Student: The target is an N-acetyltransferase domain-containing protein from Pseudomonadota, and the binder is a nanobody. Both are numbered straight along the chain.
Target sequence: MSDIERHVSDTKGRYVLTRDGVEAELTYSIMSPQRIIADHTGVPDALRGSGAGRELVERLVADARAEGVTIIALCPFVRAQASRHPEWADVFS
Starting nanobody: QVQLVETGGGLVQPGGSLRLSCTASGFTFSDYNMTWYRQAPGKQRELVAVIGADGSNTNYTDSVRGRFTISRDNTKNMVYLQMNSLKPEDTAVYYCNVASEDSWGQGTQVTVSS

The predicted pose of the binder on its target:
């Protein structure tokens, strides 16, 4: 079972997934209380193919829904995930 | 060590233009998205514009869309903000930032006043 931690400052947020001592991350910039920019996804080779990146995006989407926030997918990985998941259209802009 | 140096601020009348520059060092510039923020007196920093690592995929906060243009030159490790049709509410200290990094330069003051 993966642990995902979320760290938020005035300007940025970071999701960190730790699996077997290896960290994957997704970072975003805060444009407003209702809008964020998903700007980077970093999945080490050790976690490639494990679904770590998808899990990070799923958590981002869940939190965005709960908080009434829309996501601008600047990061290519997040953009690809959004295009594969039309059921997430409500949180992406 | 990440270093970000902003220049190009100044005093300008409403409707005027300014071009801000940011010199970046201490990281592989072309691998990272870059962002401009601003901070008006008594307010929190707010995101103004973002540009993808290769110079594509720009986005802007609503209050500057159509007036400001972010760009970058990866051969010079520079990011720019062209500010047109400036308004008094654009008055702030402007900062560039590496999108995934929480290190800040000194900023450059922009004052829009008649």
């Amino acid at each position: 079972m993966s642990d995902i931690e979320r760290h938020v400052s005035d300007t940025k947020g970071r999701y960190v997934l730790t699996r077997d001592g290896v960290e994957a991350e997704l970072t975003y910039s805060i444009m407003s209380p209702q809008r964020i920019i998903a700007d980077h996804t970093g999945v080490p080779d050790a976690l490639r193919g494990s679904g770590a990146g998808r899990e990070l995006v799923e958590r981002l989407v869940a939190d965005a829904r709960a908080e009434g926030v829309t996501i601008i997918a600047l990061c290519p990985f997040v953009r690809a995930q959004a295009s594969r998941h039309p059921e997430w259209a409500d949180v992406f802009s | 060590q990440v270093q970000l140096v902003e220049t190009g601020g100044g005093l300008v009348q409403p409707g005027g233009s300014l071009r801000l520059s940011c010199t970046a060092s201490g990281f592989t510039f072309s691998d990272y998205n870059m962002t401009w923020y601003r901070q008006a007196p008594g307010k929190q920093r707010e995101l103004v514009a973002v540009i993808g690592a290769d110079g594509s995929n720009t986005n802007y906060t609503d209050s500057v869309r159509g007036r400001f243009t972010i760009s970058r030159d990866n051969t010079k490790n520079m990011v720019y903000l062209q500010m047109n049709s400036l308004k008094p509410e654009d008055t702030a200290v402007y900062y560039c930032n590496v999108a995934s990094e929480d290190s800040w330069g000194q900023g450059t003051q922009v004052t829009v006043s008649s």
The structures and the effect of every mutation here are computed by a structure prediction model, not measured. Take G52V+N59G first, both in the binder's CDR2. G52 only grazes the target's L74, and N59 lies against the target's I72. Is this mutant expected to gain, keep or lose binding?

Tutor: It is predicted to lose binding, so the starting design stays the running best. The model no longer settles on a clear placement for the mutant, so there are no new contacts to read. Glycine does take away the side chain that met I72, but the two mutations came together and neither can be blamed alone.

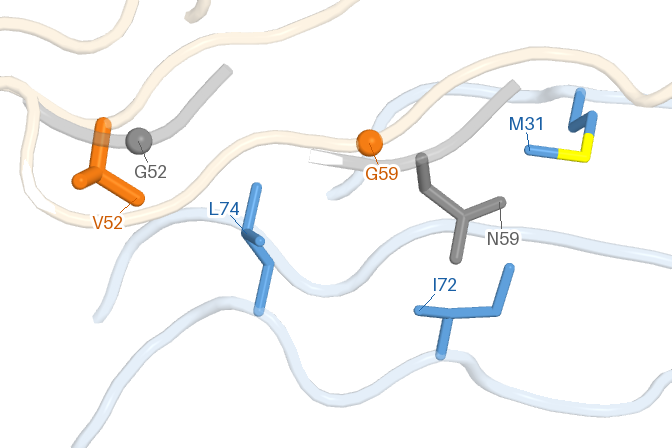
Close-up of G52V+N59G near the target's M31, I72 and L74, with the old side chains in gray, the new ones orange and the target's residues blue. Each close-up shows one of several predicted models, with close polar atoms joined by dashes; the text goes by what most predictions agree on, which may be fewer bonds.

Student: Next is N57I, also in CDR2. N57 rests on the target's L74. Does the mutation do anything to predicted binding at all?

Tutor: Not really; it is predicted to be neutral, and the running best is unchanged. I57 still rests on L74 and also reaches the target's R79. Isoleucine is greasy enough to suit L74, which may be why the swap is tolerated.

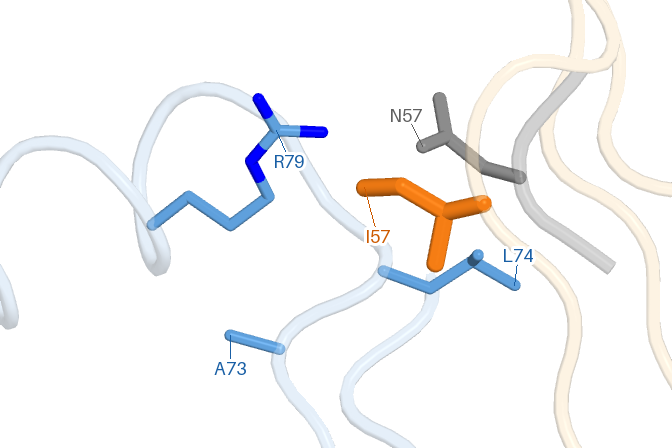
Close-up of N57I beside the target's A73, L74 and R79.

Student: Now G52V+N97D. G52 just grazes L74, while N97, in CDR3, hydrogen-bonds to the target's K12. Does this pair hurt predicted binding?

Tutor: Yes, it is predicted to hurt, and the running best stands. Again the model gives no clear placement. Charge alone doesn't explain it, since a negative aspartate should be attracted to a positive lysine. G52V is in both losing pairs so far, but neither pair isolates it.

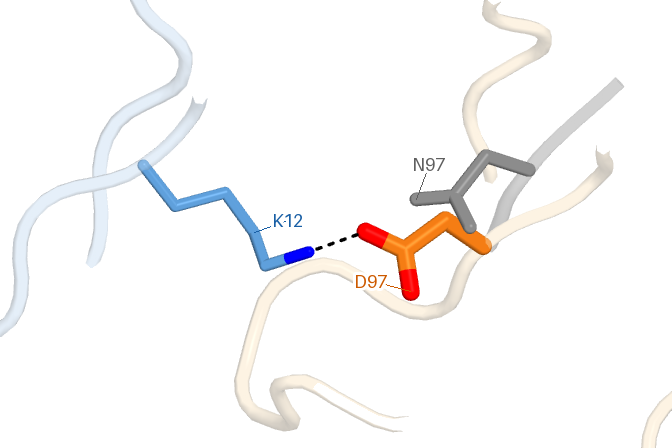
Close-up of N97D near the target's K12.

Student: What about N33R in CDR1? The side chain of N33 hydrogen-bonds to the backbone of the target's D39 and also rests on L74. Is the mutant predicted to strengthen or weaken binding?

Tutor: Predicted to weaken it, and by a large margin, so it is not carried forward. The binder's placement becomes unclear here too. Arginine is much bigger than asparagine, so it may simply not fit, even with an acidic residue nearby.

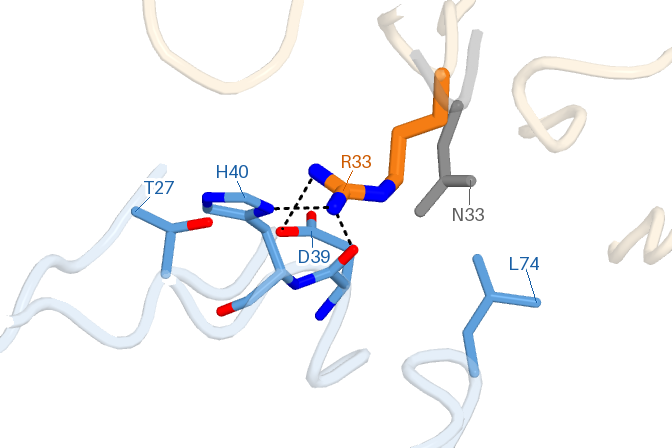
Close-up of N33R near the target's T27, D39, H40 and L74.

Student: Then E101K in CDR3, which swaps a negative charge for a positive one. E101 only skims the target's K12. Is binding likely to be gained, kept or lost?

Tutor: A gain is predicted, and E101K becomes the running best. The contacts don't explain it: K101 also only skims K12, two positive charges should not attract, and the binder's V50 even loses its contact with L74.

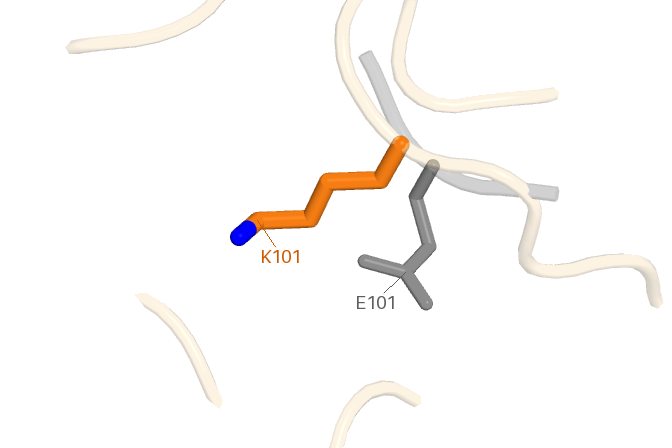
Close-up of E101K, with no target residue near enough to be drawn.

Student: On that background, N59V+S100Y. N59 now only brushes the target's M31 and I72, and S100, in CDR3, sits against the target's H40. Does the pair do anything to predicted binding?

Tutor: Very little; it is predicted to be neutral, and the running best stays. V59 rests on M31, I37 and I72, Y100 adds T27 to H40, and V50 regains L74. The larger side chains find more to touch, yet the prediction doesn't improve.

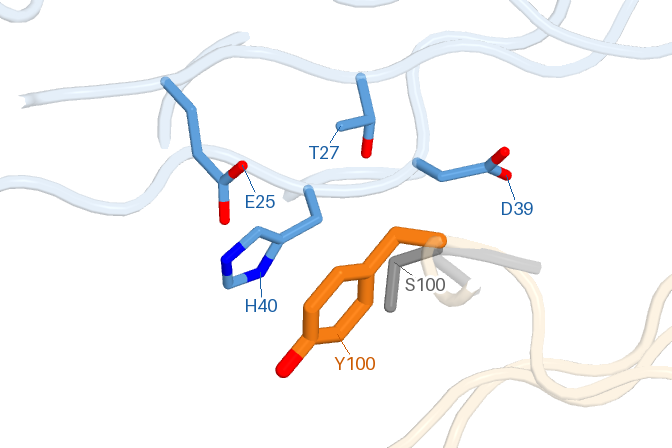
Close-up of S100Y near the target's E25, T27, D39 and H40.

Student: Back to position 33 with N33V. That would give up the side chain's hydrogen bond to the D39 backbone. N33 also touches L74. Does the mutation hurt predicted binding?

Tutor: No, it is predicted to help, and N33V joins E101K in the running best. V33 rests on D39 and L74, and V50 regains L74, though the binder's L47 lets go of the target's I37. A small greasy side chain probably suits L74 better than a polar one.

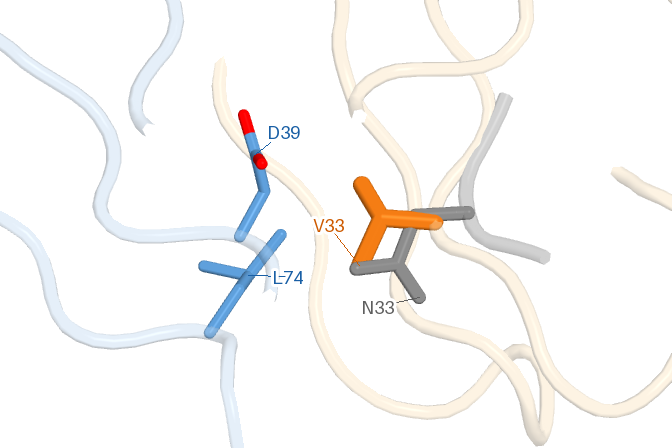
Close-up of N33V against the target's D39 and L74.

Student: Consider N59D. In this background N59 sits on M31. Is the mutant predicted to strengthen or weaken binding?

Tutor: Neither; predicted binding stays about the same, so N59 is kept. D59 holds M31 and forms a salt bridge with the target's R35, and L47 picks up S29. The binder's D62 already pairs with R35, so a second acid there may add little.

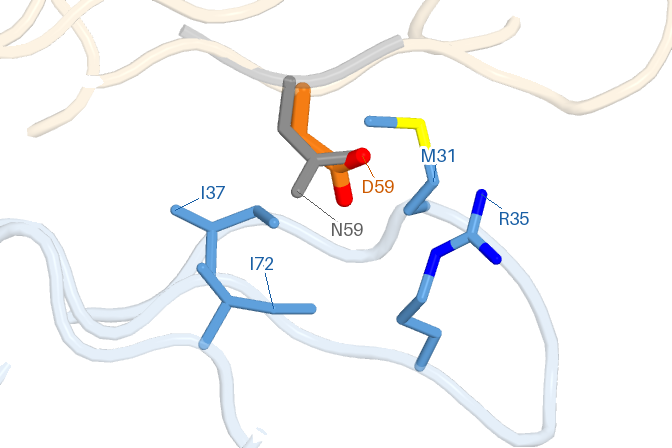
Close-up of N59D near the target's M31, R35, I37 and I72.

Student: N57I again, now on the new background, where N57 both touches L74 and hydrogen-bonds to R79. Is binding expected to be gained, kept or lost?

Tutor: It is expected to be kept, with no change to the running best. I57 rests on L74 and R79. Losing a hydrogen bond and gaining greasy contact seem roughly to cancel out.

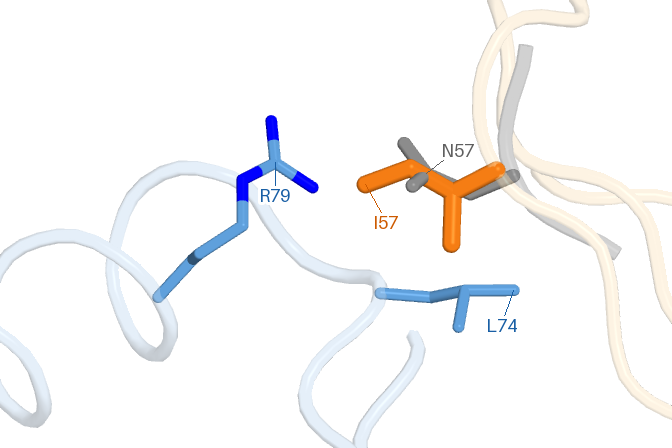
Close-up of N57I beside the target's L74 and R79.

Student: Now V33I+I51V. V33 rests on D39 and L74, and I51, in CDR2, only skims L74. Does the pair do anything to predicted binding?

Tutor: Yes, it is predicted to weaken it, so both mutations are dropped. The listed contacts are the same as before at both positions, so they don't explain the loss or show which mutation matters.

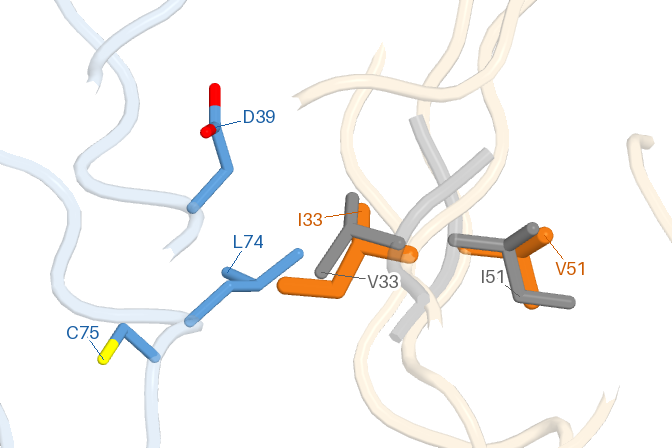
Close-up of V33I+I51V near the target's D39, L74 and C75.

Student: V33P, then. It would replace the valine that touches D39 and L74. Does it hurt predicted binding?

Tutor: It does, according to the prediction, and V33 stays. P33 meets D39 and H40 but loses L74. The binder's Y32 gains H40 and S100 gains T27, while N59 loses M31. Losing the greasy contact with L74 is a likely part of the cost.

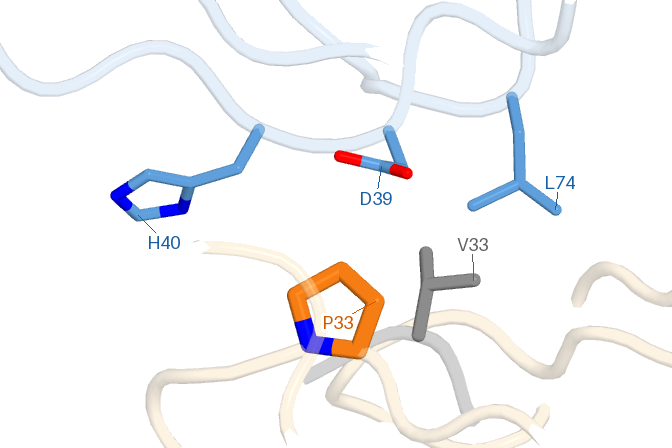
Close-up of V33P near the target's D39, H40 and L74.

Student: How about S56G+N57I in CDR2? S56 has no steady contact with the target, and N57 has L74 and R79. Is binding predicted to strengthen or weaken?

Tutor: Neither; it should stay about the same, and the running best is kept. G56 touches nothing steadily, I57 rests on L74 and R79 as before, and N59 loses M31. That fits N57I being neutral on its own.

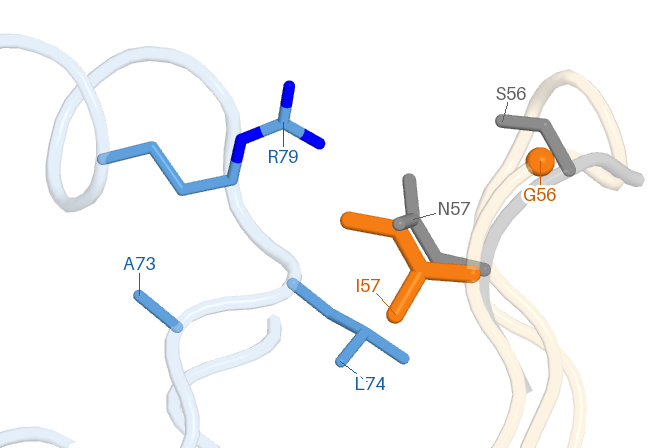
Close-up of S56G+N57I near the target's A73, L74 and R79.

Student: V50M is next. V50, in CDR2, lies against I37 and L74. Is the mutant expected to gain, keep or lose binding?

Tutor: It is expected to lose binding, so V50 remains. M50 actually touches more, reaching S29, I37, D39 and L74, while N59 loses M31. Methionine is longer and more flexible, so it may fit less neatly despite the extra contacts.

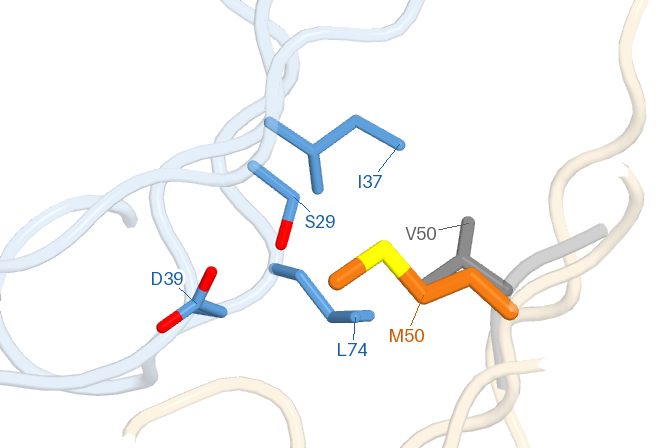
Close-up of V50M among the target's S29, I37, D39 and L74.

Student: A53G, also in CDR2, alters a residue with no steady target contact. Does it do anything to predicted binding?

Tutor: Nothing noticeable; it is predicted to be neutral and isn't carried forward. G53 has no steady contact either, though S100 gains T27. With so little at stake at this position, a flat result is unsurprising.

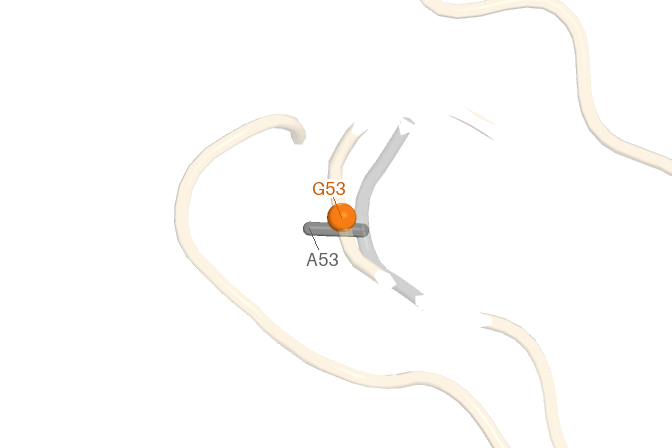
Close-up of A53G, with no target residue near enough to be drawn.

Student: And S100P in CDR3, where S100 touches H40? Does that hurt predicted binding?

Tutor: No, binding is predicted to be essentially unchanged, and S100 stays. P100 touches T27 and H40, but the neighbouring A99 loses its backbone hydrogen bond to K12. The gain and the loss may balance.

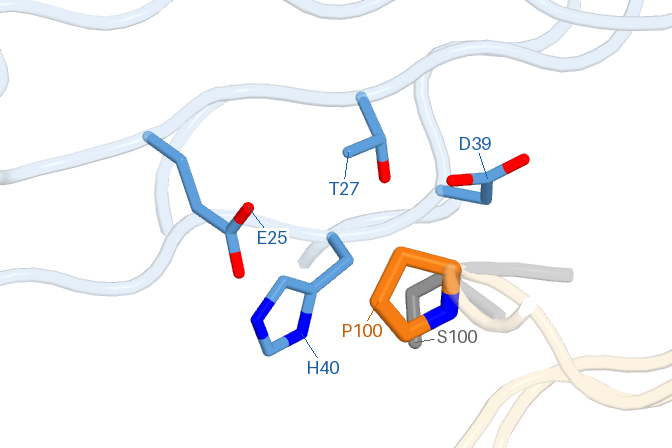
Close-up of S100P near the target's E25, T27, D39 and H40.

Student: Take A99E+K101E, two acids in CDR3. A99 makes a backbone hydrogen bond to K12 and rests on D39, while K101 skims K12. Is binding predicted to strengthen or weaken?

Tutor: To weaken, and severely, so neither is kept. E99 keeps the backbone bond and touches H40, but sits near the target's E25, a like charge, and loses D39. S100 trades H40 for T27. Repulsion between acids probably contributes, though the pair doesn't separate the two mutations.

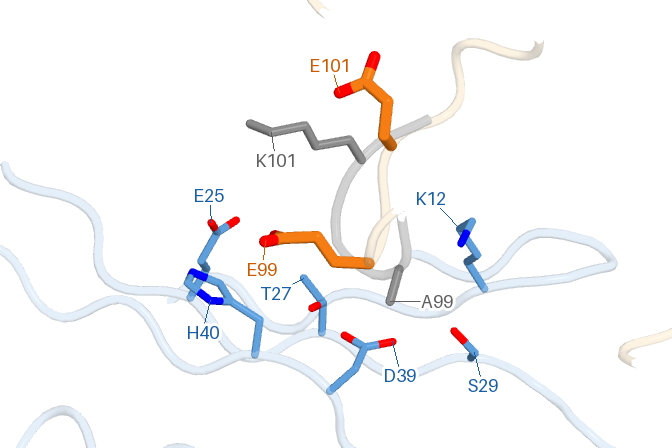
Close-up of A99E+K101E near the target's K12, E25, T27, S29, D39 and H40.

Student: V98I is a gentler CDR3 change. V98 only skims K12. Is binding likely to be gained, kept or lost?

Tutor: Likely to be kept, by the prediction, and the running best stands. I98 skims K12 just as V98 does, and K101 gains a backbone hydrogen bond to K12. The two side chains are so alike that little change makes sense.

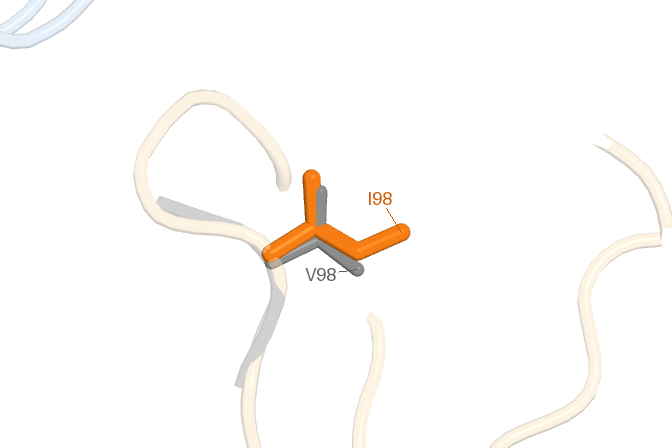
Close-up of V98I, with no target residue near enough to be drawn.

Student: N59F puts a large aromatic ring where N59 touches M31. Does it do anything to predicted binding?

Tutor: Yes, it is predicted to weaken it greatly, so N59 stays. F59 rests on I72 instead of M31, V50 loses L74, and D62 loses its salt bridge with R35. The ring is probably too bulky here and disturbs its neighbours.

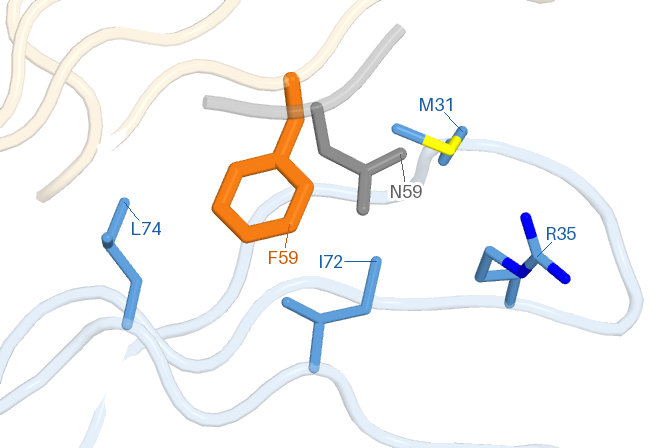
Close-up of N59F near the target's M31, R35, I72 and L74.

Student: Then G52S+A53G. G52 barely meets L74, and A53 has no steady contact. Does this pair hurt predicted binding?

Tutor: No, it is predicted to help, and the pair enters the running best. S52 now rests on L74, while G53 still touches nothing steadily. A53G alone was neutral on this same background, so the serine is the likelier source of the gain.

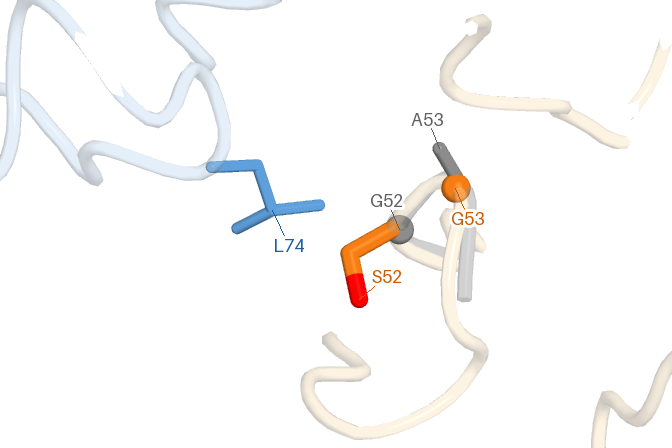
Close-up of G52S+A53G beside the target's L74.

Student: So which design comes out best overall?

Tutor: The one carrying N33V, G52S, A53G and E101K, predicted to bind far better than the starting nanobody.
Final design: QVQLVETGGGLVQPGGSLRLSCTASGFTFSDYVMTWYRQAPGKQRELVAVISGDGSNTNYTDSVRGRFTISRDNTKNMVYLQMNSLKPEDTAVYYCNVASKDSWGQGTQVTVSS

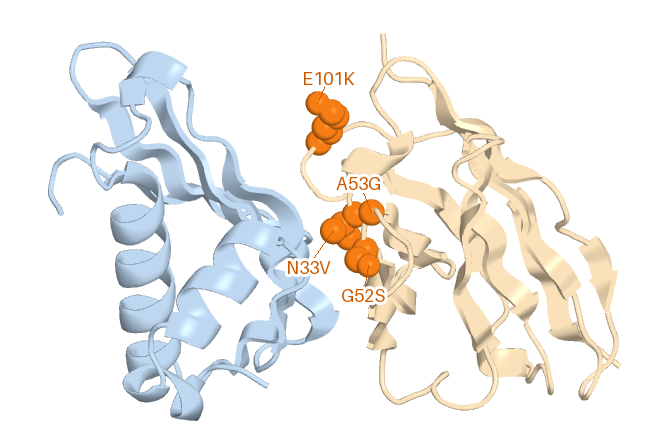
The whole final complex, with the target in pale blue, the binder in pale orange and the side chains that differ from the start as orange spheres.

Student: What does this target want from a binder?

Tutor: The predictions favor a compact, greasy centre against the target's L74. Position 33 wants valine: arginine and proline both lose, and isoleucine loses in a pair with I51V. Position 50 also prefers valine to the longer methionine. At 52, serine looks good, though it arrived with A53G, while valine appears only in losing pairs.

Around that centre, polarity and charge matter. N97 hydrogen-bonds to the target's K12, and aspartate there appears only in a losing pair. D62 pairs with the target's R35, so it is worth keeping, although no mutant tests it directly. Position 59 takes asparagine or aspartate, but not bulky phenylalanine. Keep 99 small, and avoid adding acids near the target's E25 and D39. Lysine beats glutamate at 101, for reasons the contacts don't show.

Positions 53, 57, 98 and 100 look tolerant of the changes tried, so they offer room for variation more than gains. Above all, don't simply count contacts: V50M touches more of the target and is still predicted to bind worse.